Scientist: The starting design is an antibody Fv against a bacterial STAS domain-containing protein.

Target: MAIIECQPDLDIAAAATLHRQLLDALQTQQPLEIDGRAVRKIHTAVLQLFLSLMNEAKARAVPVHWRNPSPALLEGARLLGLAEPLGLEPDAGSR

Starting design: VH: QVQLVQSGAEVKKPGASVKVSCKAFGYNFTSHNIHWVRQAPGQGLEWVGWISLYNGNTNYAQKFQGRVTMTRDTSISTAYMELSRLRSDDTAVYYCARFNWFRGNFDIWGQGTMVTVSS VL: DIQMTQSPSSVSASVGDRVTIACRASESISRYVNWYQQRPGKAPQLLIYASDNLQSGVPSRFSGSGSGTDFTLTINSLQPEDFATYYCQQYLSSPYTFGGGTKLEIK

Computed backbone of the complex, before any changes:
Amino acid sequence: MAIIECQPDLDIAAAATLHRQLLDALQTQQPLEIDGRAVRKIHTAVLQLFLSLMNEAKARAVPVHWRNPSPALLEGARLLGLAEPLGLEPDAGSR
Amino acid sequence: QVQLVQSGAEVKKPGASVKVSCKAFGYNFTSHNIHWVRQAPGQGLEWVGWISLYNGNTNYAQKFQGRVTMTRDTSISTAYMELSRLRSDDTAVYYCARFNWFRGNFDIWGQGTMVTVSS
Amino acid sequence: DIQMTQSPSSVSASVGDRVTIACRASESISRYVNWYQQRPGKAPQLLIYASDNLQSGVPSRFSGSGSGTDFTLTINSLQPEDFATYYCQQYLSSPYTFGGGTKLEIK
């Protein structure tokens, strides 16, 4: 089982390390858990990285679970229209 | 509404092949995997394999390796399972099910296709 | 392959009873287990996902628990519509194996 604990500031500088972590986790062929509770800032490029991860996980049949996505993570996903493809729809009825 | 609709019942002789279809409605067909699960009369559920509707990759349970082929046609939102060299113990209801990536479960099931293999 | 062993294979119970169904994995699967209900002649339906999460639309009398190798499904205060067969399923790794099923019958 792979658990990725996100840093508070998910900026461009963090992206390469996060990308490597996510790819290594996918190679296990086991469910991946991403803990988003600490995220306070997230750059658009990192949201695109998570989208790329979701597409690769689908190709490898690896389930991806979010743990405790922070308000910043949820809002960033909504603003870019990525909530649904990232599995970050915290309240399907609120719209 | 999201649903999976399967082809009708089939009666086959031993040694023949069967191809079961599973058509998706109400969602982006390529955004999920389809798994196939069978159930012999009076028996439990048996996982057959999956196909990625994103890129066509497949994974089969070892007992079906070499006899099962799973394919998809994205233009008509349809997945297929073909089982060859049928034996009487292949008699079962064959289900397709959509895999929910973010919950790790089969949230939508087809109605099932009865395949009867008799001499 | 990860084997899932369900017990009991069948149980007789009355409306209003509390029933607990067990599922044991042959190795640790963390919380990656689902529970399905299958009524006669129907496709299975999801009840519980990831060990203890109730699927939308499923009555609160159903609950799940467990982590590691030992998992349970509990039905509090059985209703007539609950007489069905119940399956656990692991999704830690392919093949995504099912338990052998537990048939719940009216006494």

How does it sit?

Colleague: All structures and outcomes here come from comparing predictions, not from measurement. H: and L: mark the binder's heavy and light chains, each numbered sequentially; target residues have no prefix.

CDR-H2 rests against the end of a target helix, around Ala59. CDR-H3 follows the next stretch, where H:Trp101 pairs backbones with Val64 and H:Phe102 lies against Met54, Leu86 and Gly87. The light chain covers Pro31, Glu33 and His65.

Scientist: What about L:Tyr32 to Leu with L:Tyr91 to Lys?

Colleague: Both tyrosines touch Pro31 and His65, with hydrogen bonds from L:Tyr32 to Glu33 and from L:Tyr91 to His65. Computed binding goes down sharply. No reliable pose emerges, so the cost of losing those rings and hydroxyls is only an inference.

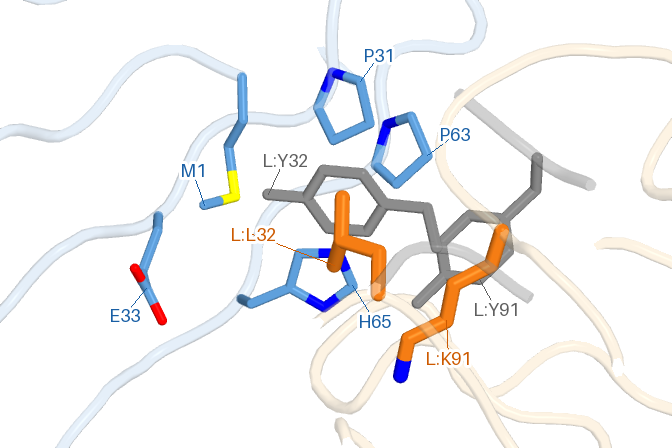
L:Tyr32 to Leu and L:Tyr91 to Lys, old side chains gray and new orange, with target Pro31, Glu33 and His65 in blue. Only one of the repeated predictions is pictured each time, with dashes for its possible hydrogen bonds; the discussion ignores those that don't recur across predictions.

Scientist: And H:Ser52 to Asp with L:Tyr32 to Leu?

Colleague: The serine only grazes Lys58 and Ala59, while the tyrosine bonds to Glu33. This variant is a far poorer predicted binder, again without a dependable pose. Suspicion falls on the shared leucine, though neither variant isolates it.

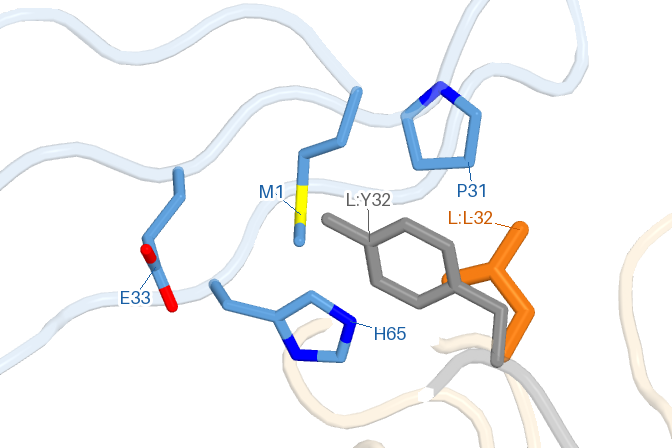
L:Tyr32 to Leu, with target Met1, Pro31, Glu33 and His65.

Scientist: What happens with H:Arg103 to Tyr and L:Arg31 to Ser?

Colleague: H:Arg103 brushes His65, and L:Arg31 forms a salt bridge with Glu33 near the like-charged Arg67. The pair is predicted to diminish binding. Tyrosine still only skims His65 and serine makes no lasting contact, so the lost bridge may contribute.

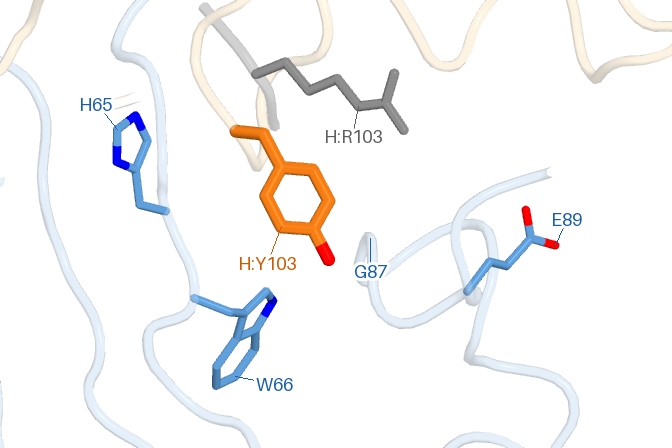
H:Arg103 to Tyr, with target His65, Trp66, Gly87 and Glu89.

Scientist: How about H:Ser31 to Arg with H:Phe99 to Ile?

Colleague: The serine scarcely reaches Lys58, and the phenylalanine rests on Pro63. This variant is expected to be a weaker binder. Arginine bridges to Glu84 but approaches the positive Lys58, while isoleucine loses Pro63. Either drawback might outweigh the added contacts, including those with Gly93.

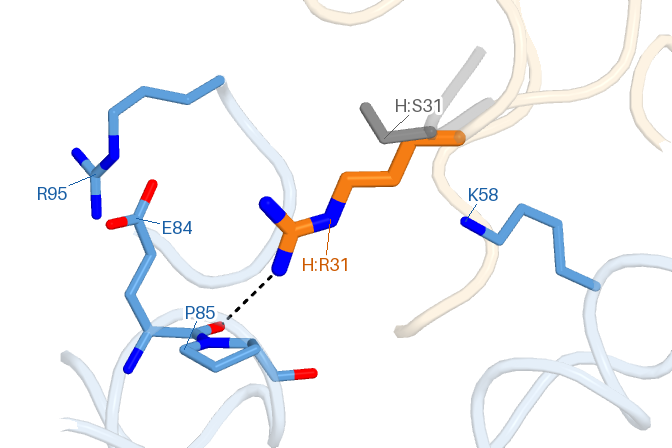
H:Ser31 to Arg, with target Lys58, Glu84, Pro85 and Arg95.

Scientist: What does H:Trp101 to Asn do?

Colleague: Besides pairing with Val64, the tryptophan spreads across Lys58, Ala61, Val62 and Pro63. Computed binding goes up greatly, and this becomes the working design. Asparagine keeps the Val64 pairing and Lys58 contact and adds a hydrogen bond to the Val62 backbone, while H:Asn33 gains one to the Lys58 backbone. The exposed main chain here probably suits a compact polar partner better than a bulky ring.

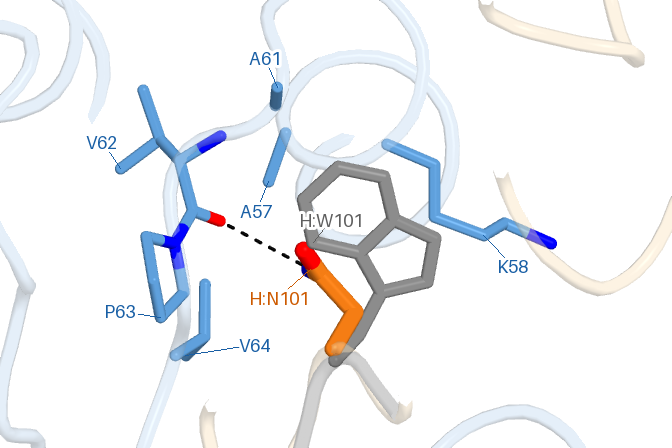
H:Trp101 to Asn, with target Lys58, Val62, Pro63 and Val64.

Scientist: From there, H:Asn100 to His?

Colleague: That asparagine has no persistent target contact. The replacement is predicted to be tolerated, with essentially no change, and is not kept. Histidine makes none either, although H:Phe102 picks up Val64.

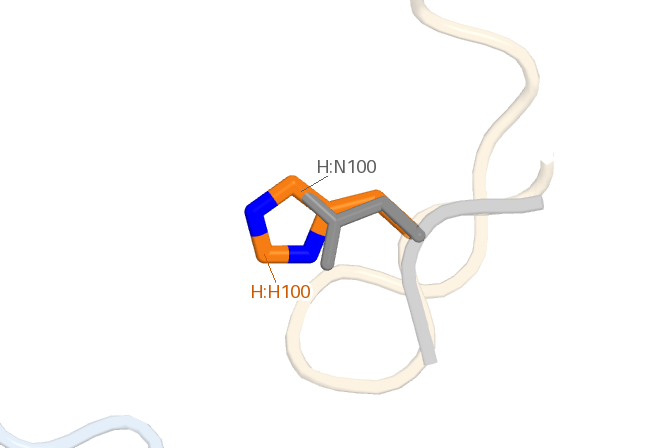
H:Asn100 to His, with no target residue near enough to draw.

Scientist: And H:Asn33 to His?

Colleague: The asparagine hydrogen-bonds to the Lys58 backbone. Replacing it is predicted to be damaging. Histidine keeps that bond and presses against Lys58 and Ala61, but H:Asn57 loses its bond to the Ala59 backbone. The larger ring may nudge the helix end out of position.

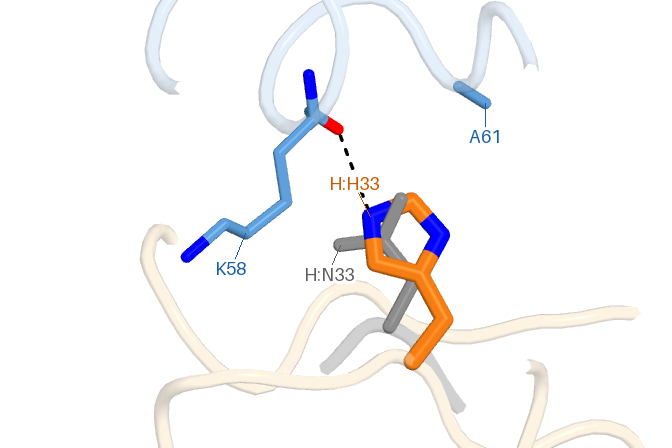
H:Asn33 to His, with target Lys58 and Ala61.

Scientist: What about H:Phe99 to Leu?

Colleague: The ring sits against Pro63, and with leucine computed binding goes down. Like isoleucine earlier, leucine fails to hold that contact. Proline stacks well on aromatic faces, so hydrophobicity alone seems insufficient.

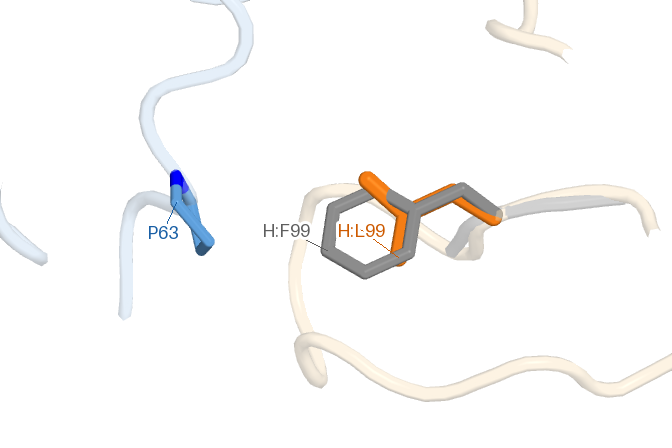
H:Phe99 to Leu, with target Pro63.

Scientist: How do L:Ser30 to Arg and L:Tyr96 to Asp fare?

Colleague: The serine grazes Met1, and the tyrosine hydrogen-bonds to the Ala61 backbone. The variant is a poorer predicted binder. Arginine reaches Met1 but nears Arg67, aspartate loses Ala61, and L:Tyr32 slips off His65. Repulsion and lost contacts are both plausible causes.

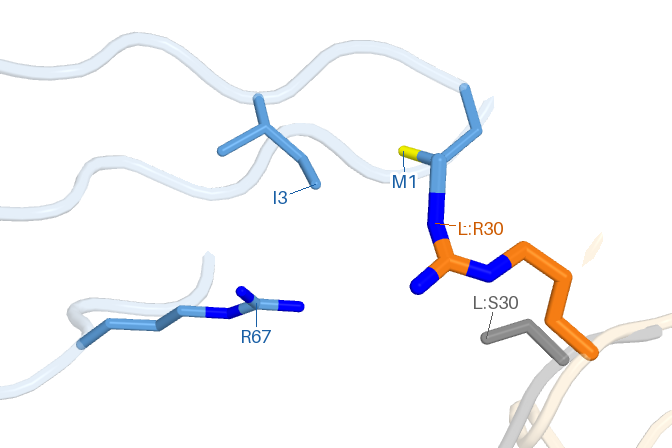
L:Ser30 to Arg, with target Met1, Ile3 and Arg67.

Scientist: And H:Phe102 to Asn with L:Tyr32 to Thr?

Colleague: The phenylalanine covers Met54, Leu86 and Gly87; the tyrosine meets Met1, Pro31, Glu33 and His65. Together the replacements are predicted to diminish binding greatly. Asparagine retains only Gly87 and threonine only Pro31. Both seem too small to cover these surfaces, though their effects cannot be separated.

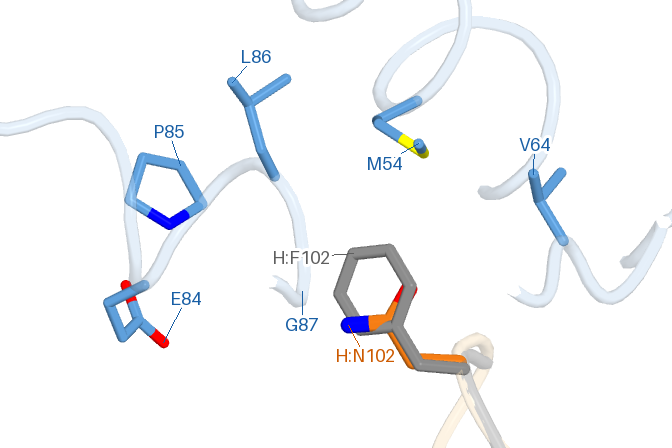
H:Phe102 to Asn, with target Met54, Leu86 and Gly87.

Scientist: What of H:Ser52 to His with H:Asn101 to His?

Colleague: The serine lightly touches Lys58 and Ala59, and the asparagine bonds to the Val62 and Val64 backbones. A weaker binder is expected. Those bonds survive and both histidines add packing, yet H:Asn57 again loses Ala59. As at H:33, extra bulk may disturb the fit.

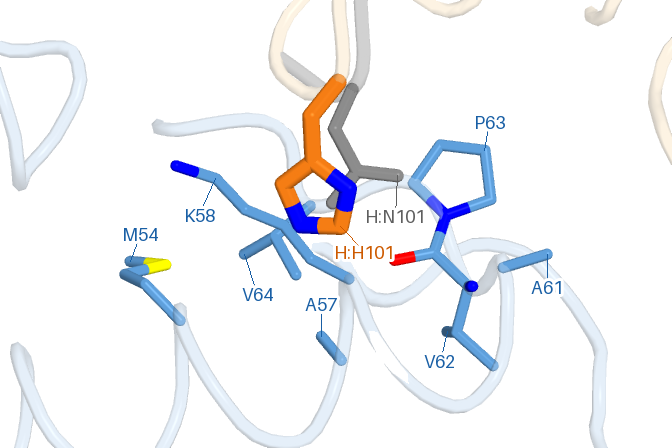
H:Asn101 to His, with target Ala57, Lys58, Val62, Pro63 and Val64.

Scientist: What about L:Tyr32 to Ile alone?

Colleague: The tyrosine lies against Met1, Pro31 and His65 and bonds to Glu33. Computed binding goes down steeply. Isoleucine keeps Met1 and Pro31 but loses the others, and the bond from H:Asn57 to Ala59 disappears too. This isolates the position, suggesting that tyrosine's ring and hydroxyl supply what an aliphatic side chain cannot.

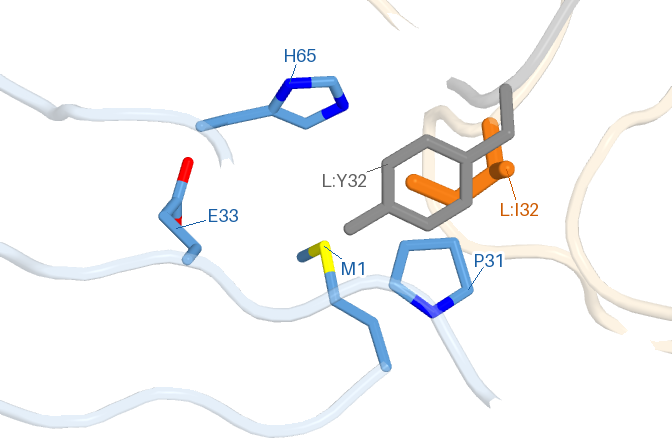
L:Tyr32 to Ile, with target Met1, Pro31, Glu33 and His65.

Scientist: And H:Tyr54 to Glu with H:Asn55 to Arg?

Colleague: The tyrosine touches the target's Asn55, and H:Asn55 touches Ala59. The pair is predicted to boost binding and joins the working design. Glutamate forms a salt bridge with Lys58, and arginine with Glu56 while retaining Ala59. The H:Thr30 and H:Ser31 backbones also gain bonds to Lys58. Matching the helix's charges probably helps, but neither replacement earns sole credit.

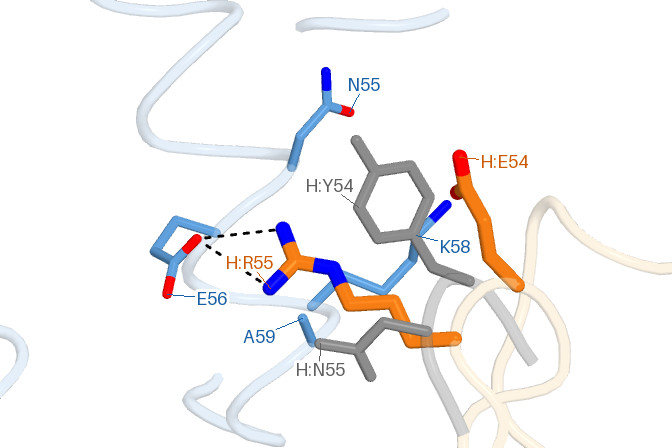
H:Tyr54 to Glu and H:Asn55 to Arg, with target Asn55, Glu56, Lys58 and Ala59.

Scientist: How about L:Arg31 to Lys?

Colleague: In the working design, this arginine has no stable contact. Computed binding stays about level, so arginine remains. Lysine bridges to Glu33 but sits near Arg67, and attraction and repulsion may cancel.

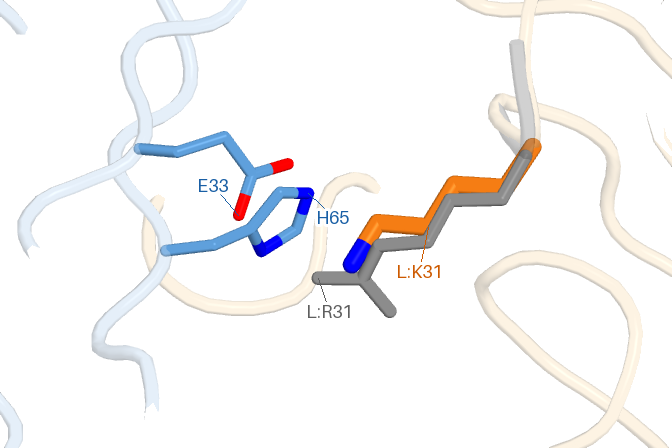
L:Arg31 to Lys, with target Glu33 and His65.

Scientist: And L:Ser51 to Ala?

Colleague: The serine does not consistently engage the target. The replacement is predicted to be neutral and is not carried forward. Alanine is equally uninvolved, which probably explains it.

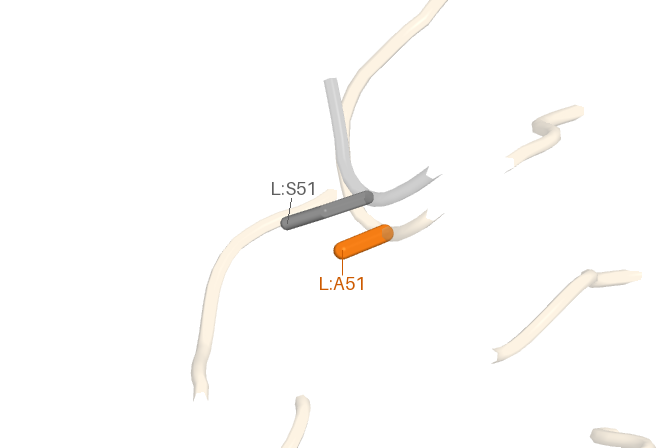
L:Ser51 to Ala, with no target residue close enough to show.

Scientist: What about H:Ser52 to Asn with H:Arg103 to Lys?

Colleague: The serine now lacks any lasting contact, and the arginine forms a salt bridge with Asp91. This variant is a better predicted binder and becomes the working design. Asparagine settles against Ala59 and lysine keeps the bridge, while H:Glu54 and H:Asn101 lose their contacts with Lys58. The new packing may help, but these mixed changes do not fully explain the gain.

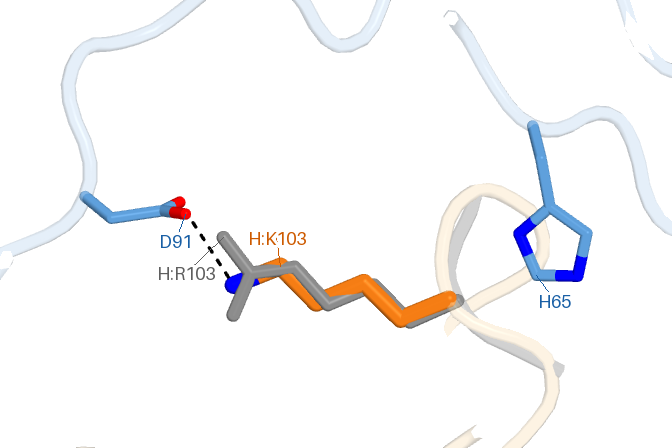
H:Arg103 to Lys, with target His65 and Asp91.

Scientist: Which design comes out best overall?

Colleague: The one combining H:Trp101 to Asn, H:Tyr54 to Glu, H:Asn55 to Arg, H:Ser52 to Asn and H:Arg103 to Lys. It is expected to be a much stronger binder than the start, with a confidently modelled interface.

Final design: VH: QVQLVQSGAEVKKPGASVKVSCKAFGYNFTSHNIHWVRQAPGQGLEWVGWINLERGNTNYAQKFQGRVTMTRDTSISTAYMELSRLRSDDTAVYYCARFNNFKGNFDIWGQGTMVTVSS VL: DIQMTQSPSSVSASVGDRVTIACRASESISRYVNWYQQRPGKAPQLLIYASDNLQSGVPSRFSGSGSGTDFTLTINSLQPEDFATYYCQQYLSSPYTFGGGTKLEIK

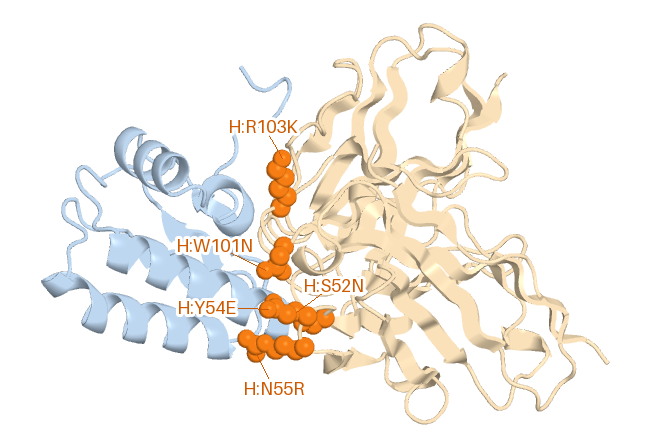
The final complex, target pale blue and binder pale orange, with side chains that differ from the start as orange spheres.

Scientist: So what does this target want from a binder?

Colleague: The predictions favor compact polar side chains along the backbone from Lys58 to Val64, notably asparagine at H:101, alongside those at H:33 and H:57. Around them they favor aromatics: H:Phe99 on Pro63 and especially L:Tyr32 by Glu33 and His65. H:Phe102, L:Tyr91 and L:Tyr96 also look worth keeping, though that evidence comes from paired replacements. With the same caveat, they favor asparagine at H:52 and positive residues at H:55 and H:103, facing Glu56 and Asp91. The role of H:Glu54 is less certain, since its bridge does not persist.

They disfavor bulky rings at H:33 and H:101, aliphatic substitutes for the contacting aromatics, and possibly extra positive charge near Arg67. Added contacts alone do not ensure stronger predicted binding, particularly when an existing backbone hydrogen bond is lost.